Nanobody substitutions against L-rhamnose mutarotase

A loop tryptophan, followed directly by a proline at the start of a helix, marked the site on L-rhamnose mutarotase from Oceanobacillus iheyensis. Glutamates and lysines lay around this pair, and the binder was a nanobody (VHH). All structures and binding effects described here were predicted by computation, and none was measured.

Target sequence: MKRKGFIMTVYPDKHDEYEKRHNEIWPEMVAELKKHGAHNYSIFLDKQTNQLFGYIEIEDEEKWSKMAETSINQKWWKFMKPVMKTNSDDSPVSTDLTEVFHMD

Starting nanobody: EVQLVESGGGLVQAGGSLRLFCAASGFTVSDYSMAWLRQAPGKRREWVALIQRDGSTYYAKSVKDRFTISRDNAKNTVSLQMNSLKPEDTAIYFCAKSIDTDDAITYSWGQGTQVTVSS

Backbone model:
């Protein structure tokens, strides 16, 4: 499994709505994430900076890279657009992080 | 008119089994993702099981390997087999049909059927 970390940004007045939408995540979205090899997906919010710290484990990078092309993922991106910073294609504005420490 | 009518709920002892049924009218169940949700007192409604159009099934972690969702296209029904029931499975269970819009997937559900698991 590969570990990936990334940072996204939630709008300052949308913290609760961001959390609510993930608590009510579509079962189809969960199914698609699992189909594309996702495991142990967590998102942490820093309420002071509005930063979202994502952590995910993936089975395979090529398999995972196809997740973005799925209709369910693109619909989820559009659904989440009102609560977070997004690019013109509705994808979250995201910064990939470098892993600097890991302990089993 | 789209209708979902759940049945099969009742009182059962822990470790027992129940089978829930969902009779659908106004649409064909195989044309949609169908799901079972549940709501315990004081808790938010949570997803339990999903059957997609292609027949693929998915389950919440809390019920995996104990519950089985299935559909009968000839009878236009969806069912939920619940085995090894626990007191924490006590809830109102809802059958749900996906509503797929440009912006979201939401669900329309029936009135629900009560499942009570005694210790």
């Amino acid at each position: 499994m590969k570990r990936k970390g990334f940072i996204m940004t939630v709008y300052p007045d949308k913290h609760d709505e961001y959390e609510k939408r993930h608590n009510e995540i579509w079962p189809e979205m969960v199914a698609e994430l699992k189909k594309h090899g996702a495991h142990n997906y967590s998102i942490f919010l820093d309420k002071q900076t509005n930063q979202l710290f994502g952590y995910i484990e993936i089975e395979d990078e090529e398999k995972w890279s196809k997740m973005a092309e799925t209709s369910i993922n693109q619909k989820w991106w559009k659904f989440m657009k009102p609560v977070m910073k997004t690019n013109s294609d509705d994808s979250p504005v995201s910064t990939d992080l470098t892993e600097v420490f890991h302990m089993d | 008119e789209v209708q979902l009518v759940e049945s099969g709920g009742g009182l059962v002892q822990a470790g027992g089994s129940l089978r829930l049924f969902c009779a659908a009218s106004g649409f064909t169940v195989s044309d949609y993702s169908m799901a079972w949700l549940r709501q315990a007192p004081g808790k938010r409604r949570e997803w339990v099981a999903l059957i997609q159009r292609d027949g693929s099934t998915y389950y919440a972690k809390s019920v995996k390997d104990r519950f089985t969702i299935s559909r009968d296209n000839a009878k236009n029904t969806v069912s939920l087999q619940m085995n090894s029931l626990k007191p924490e499975d006590t809830a109102i269970y809802f059958c749900a049909k996906s509503i797929d819009t440009d912006d979201a997937i939401t669900y329309s559900w029936g009135q629900g059927t009560q499942v009570t698991v005694s210790s």

Residues were numbered sequentially along each chain, not by an antibody scheme. Each round was compared with the parent sequence, meaning the best design up to that point.

1. I105Y replaced a CDR3 isoleucine that lay against target Trp26, Glu28, Ile72 and Lys75 and made a backbone hydrogen bond to Trp26. Predicted binding was about the same, and Ile105 stayed. The tyrosine lost Lys75 and the hydrogen bond, and binder Ala104 left target Trp26 and Phe79. New contacts elsewhere, including a hydrogen bond from binder Gln52 to target Glu28, may have offset these losses.

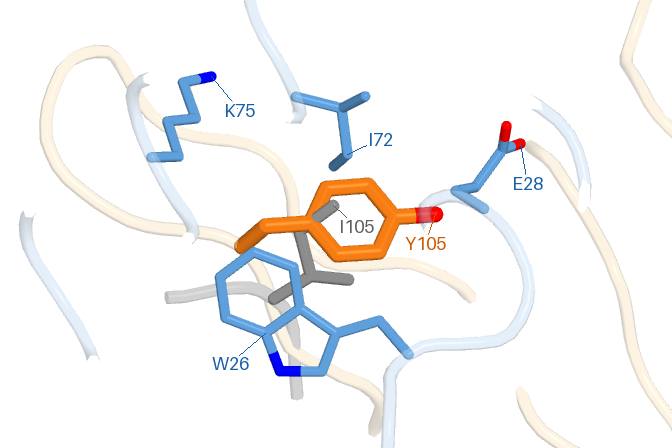
I105Y beside target Trp26, Glu28, Ile72 and Lys75, with the old side chain gray, the new one orange and target residues blue. In every panel, a dashed line is a polar contact in that particular model; only those that persist from model to model count as bonds in the text.

2. A104F enlarged a CDR3 alanine that touched target Trp26 and Phe79. The predicted effect was negative, and the substitution was dropped. The complex could not be modelled reliably, so the new contacts were unknown. A phenyl ring may have been too large for the space beside the two aromatic target residues.

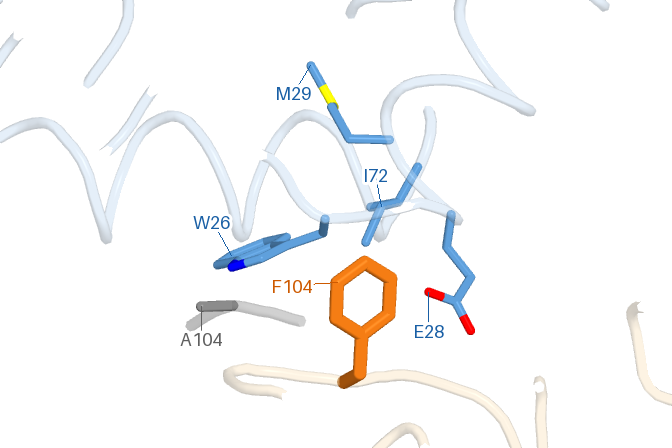
A104F with target Trp26, Glu28, Met29 and Ile72, the old binder superimposed on the new pose.

3. A104S added a hydroxyl to the same alanine, next to target Trp26 and Phe79. The variant came out about level in the prediction, leaving the parent sequence unchanged. Serine kept both contacts, apparently small enough to fit in this setting. Binder Ser33 reached target Glu28, while the CDR3 salt bridges to target Lys75 and Lys78 were lost.

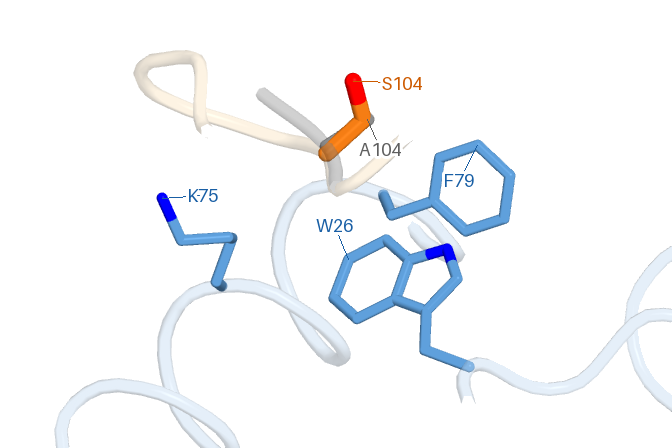
A104S with target Trp26, Lys75 and Phe79.

4. Q52L exchanged a CDR2 glutamine that only grazed target Glu28 and Ala31. It scored slightly above the parent sequence and was carried forward. Leucine itself merely brushed Glu28, a target residue that binder Ser33 now touched and binder Leu50 no longer did. These contacts did not clearly explain the small gain.

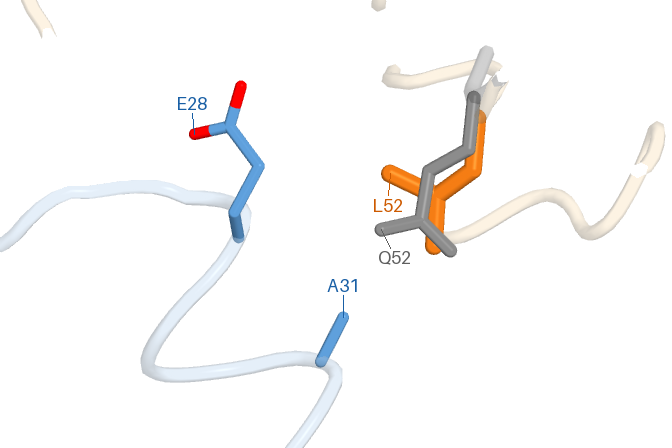
Q52L with target Glu28 and Ala31.

5. Y58F removed the hydroxyl from a CDR2 tyrosine resting on target Ala31. The predicted effect was roughly neutral, so Tyr58 was retained. Phenylalanine rested on the same alanine, and a salt bridge appeared between binder Asp54 and target Lys35. The ring probably supplied the contact, with little help from the hydroxyl.

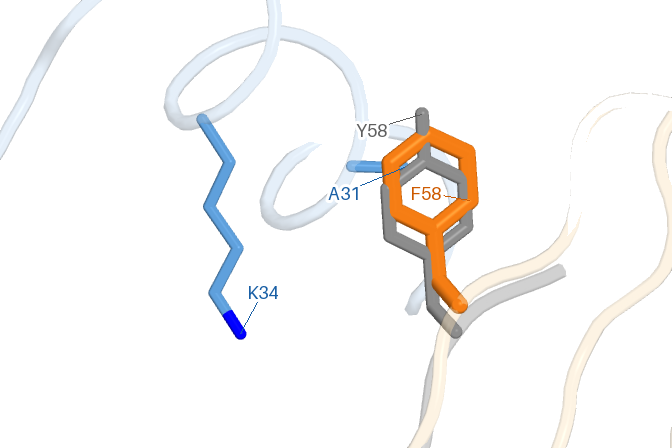
Y58F with target Ala31 and Lys34.

6. D103I put a branched hydrophobic side chain in place of the CDR3 aspartate that formed a salt bridge with target Lys78. Predicted binding was much weaker, and the aspartate stayed. No dependable pose emerged. Isoleucine cannot pair with lysine, but the same bridge had vanished at little cost in round 3, so a change in loop shape or solvation may also have mattered.

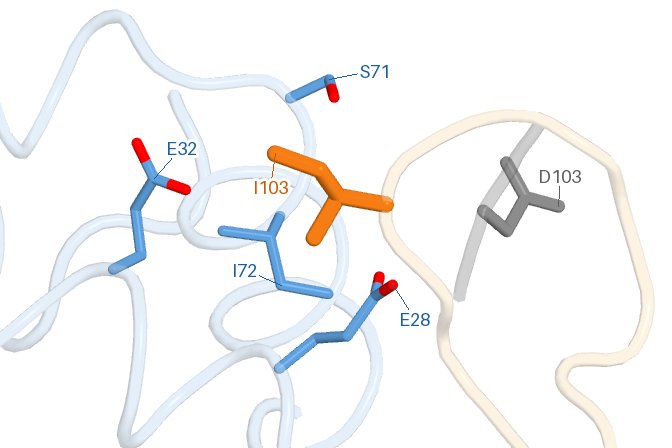
D103I with target Glu28, Glu32, Ser71 and Ile72, the old binder superimposed on the new pose.

7. L50F introduced an aromatic ring at a CDR2 leucine that sat against target Pro27. The variant came out ahead in the prediction, and the parent sequence became L50F+Q52L. Phenylalanine touched both Pro27 and Ala31 of the target, while binder Trp47 lost contact with the proline. Aromatic faces often stack well on proline, and the larger side chain probably covered the start of this helix more fully.

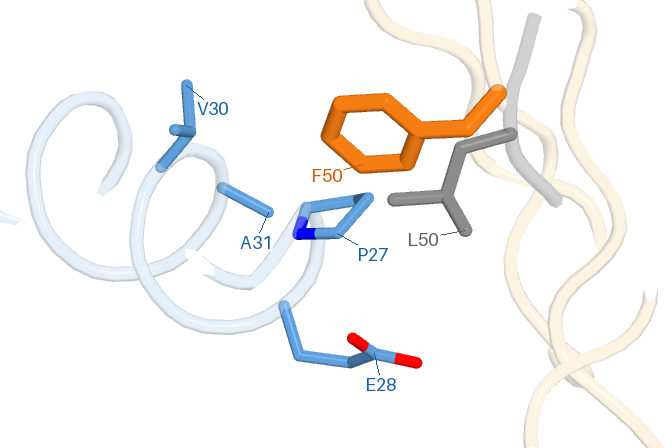
L50F with target Pro27, Glu28, Val30 and Ala31.

8. A104S was tried on the new parent sequence, where the alanine still touched target Trp26 and Phe79. It scored far below that parent and was discarded. Serine again kept both contacts, but binder Ile105 lost target Ile72, and binder Trp47 gained contacts with target Ile25 and Pro27. These changes did not readily explain so large a drop. The contrast with round 3 suggested that tolerance for the hydroxyl depended on the rest of the interface.

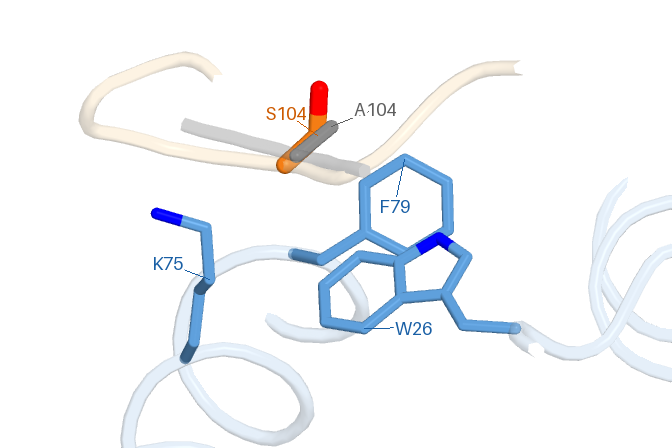
A104S with target Trp26, Lys75 and Phe79.

9. A104G removed the methyl group that lay against target Trp26 and Phe79. Predicted binding was stronger, and L50F+Q52L+A104G became the parent sequence. Glycine only skimmed target Trp26 and Lys75, and neighbouring CDR3 residues gave up some contacts with Glu28 and Lys75. Elsewhere, binder Ser33 met target Pro27, framework Leu37 met target Glu24, and framework Arg44 formed a salt bridge with target Asp16. A smaller, more flexible residue may have let the nanobody settle with more of its framework against the target.

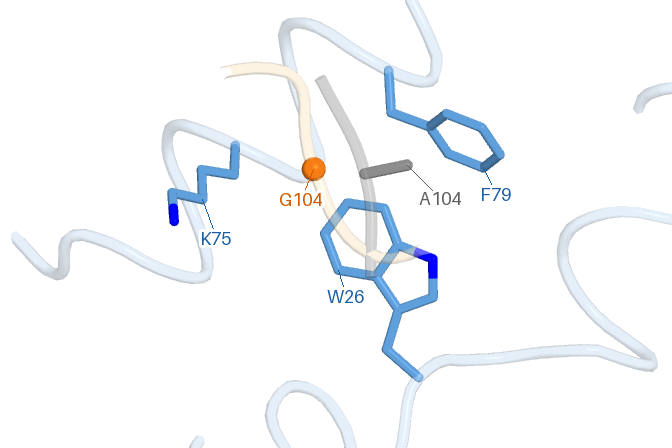
A104G with target Trp26, Lys75 and Phe79.

10. S33K placed a long, positively charged side chain at a CDR1 serine that touched target Pro27 and hydrogen-bonded to Glu28. The predicted effect was strongly negative, and Ser33 was kept. The nanobody could not be placed with confidence. Although lysine complements glutamate in charge, there may have been room here only for a short side chain.

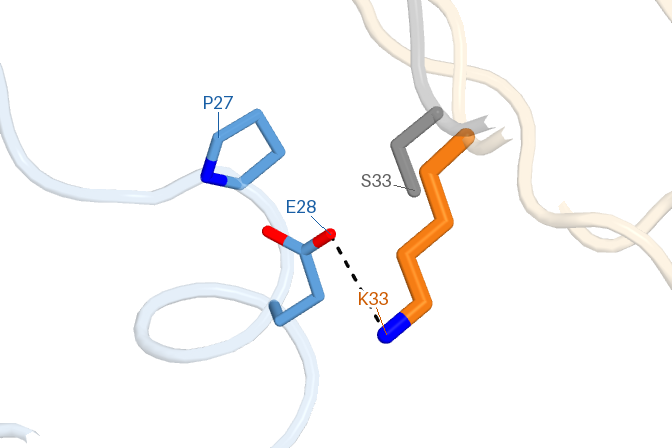
S33K with target Pro27 and Glu28.

11. L52W swapped the CDR2 leucine, by now in contact with target Pro27, for tryptophan. The variant came out far behind in the prediction and was set aside. Its pose was too uncertain for contacts to be assigned. The bulky indole may have crowded the proline, which binder Ser33 and Phe50 also touched.

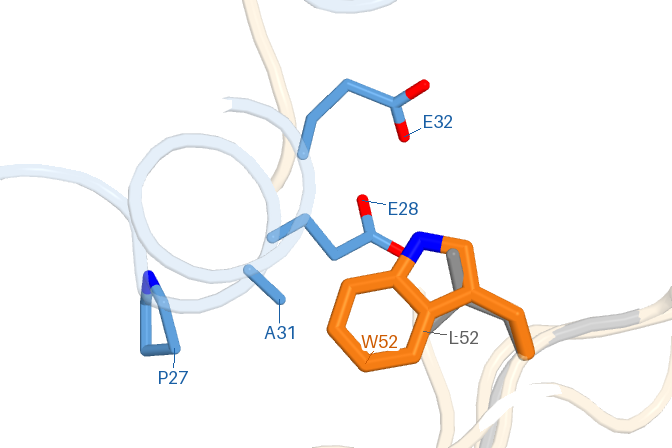
L52W with target Pro27, Glu28, Ala31 and Glu32, the old binder superimposed on the new pose.

12. L52Y put tyrosine in place of the same leucine beside target Pro27. It scored far below the parent sequence, which kept Leu52. Again no reliable arrangement of the two chains emerged. Together with the tryptophan result, this suggested that large aromatic side chains fitted poorly here.

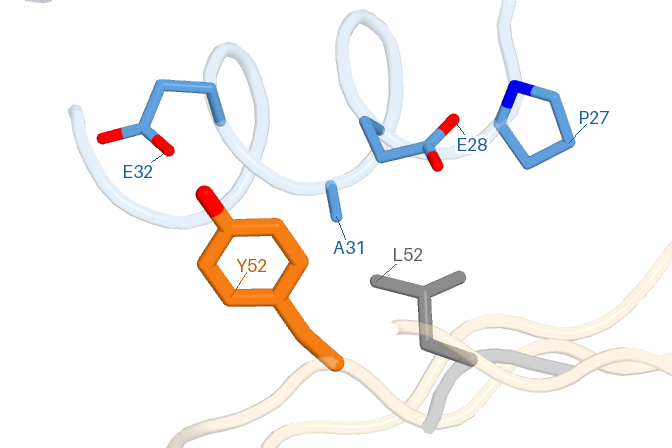
L52Y with target Pro27, Glu28, Ala31 and Glu32.

13. F50L restored the original leucine where phenylalanine now lay across target Ile25, Trp26, Pro27 and Val30. Predicted binding was far weaker, and Phe50 remained. Leucine touched target Pro27 and Glu28 in a shifted pose, in which binder Ser33 lost both of those residues and binder Leu37 lost target Glu24. The ring therefore seemed to support the orientation of the whole nanobody as well as filling its own space.

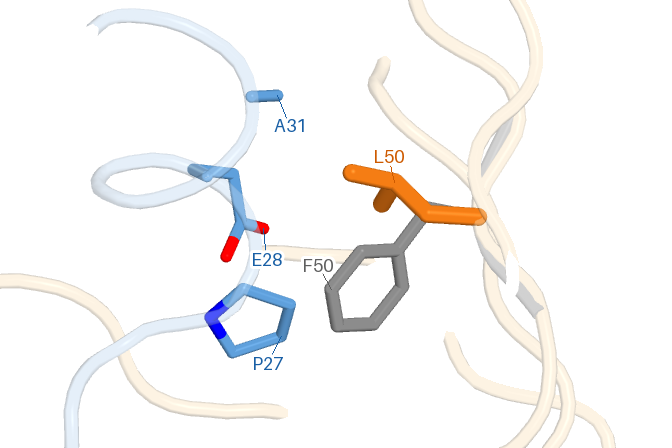
F50L with target Pro27, Glu28 and Ala31, the old binder superimposed on the new pose.

14. L52K brought a positive charge to the position where leucine touched target Pro27. The predicted effect was large and negative, and the substitution was rejected. Lysine made only glancing contact with target Ala31. Binder Ser33 and Leu37 lost the same contacts as in round 13, while binder Trp47 moved onto the proline. A charged side chain was probably a poor replacement for leucine on this nonpolar surface, despite the nearby glutamates.

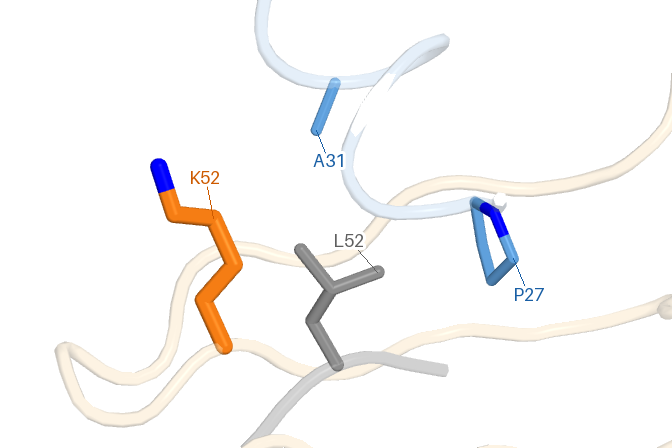
L52K with target Pro27 and Ala31.

The best design overall was L50F+Q52L+A104G. It came out far ahead of the starting nanobody in the prediction, and its interface was modelled with moderate confidence.

Final nanobody: EVQLVESGGGLVQAGGSLRLFCAASGFTVSDYSMAWLRQAPGKRREWVAFILRDGSTYYAKSVKDRFTISRDNAKNTVSLQMNSLKPEDTAIYFCAKSIDTDDGITYSWGQGTQVTVSS

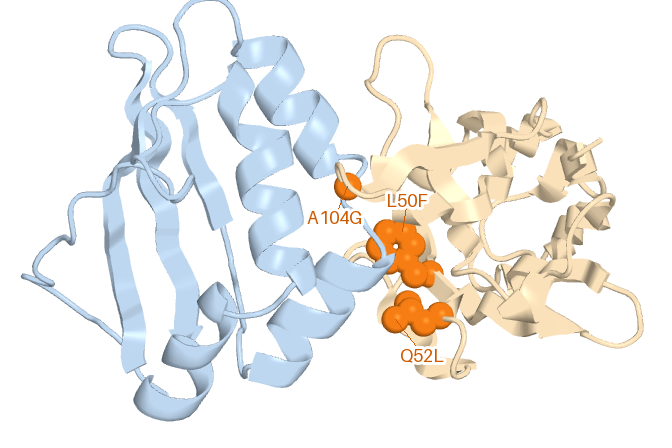
The whole final complex, with the target pale blue, the binder pale orange and side chains that differ from the start as orange spheres.

Against this target, the predictions favored a close, mostly nonpolar fit around Pro27. On the binder, that meant an aromatic ring at position 50, a medium-sized aliphatic side chain at 52, and a small residue at 33 able to hydrogen-bond to target Glu28. Either tyrosine or phenylalanine served at 58. In CDR3, glycine was preferred at 104, beside an Ile105 that lay on target Trp26 and Ile72.

Complementary charges surrounded this core in the final model. Binder Asp100 and Asp103 paired with target Lys75 and Lys78, framework Arg44 with target Asp16 and Glu19, and framework Arg45 with target Glu24, although only Asp103 was tested by substitution. The predictions disfavored isoleucine at binder position 103, lysine at 33 or 52, large rings at 52 or 104, and a return to leucine at 50. Serine at 104 was also best avoided once Phe50 and Leu52 were in place.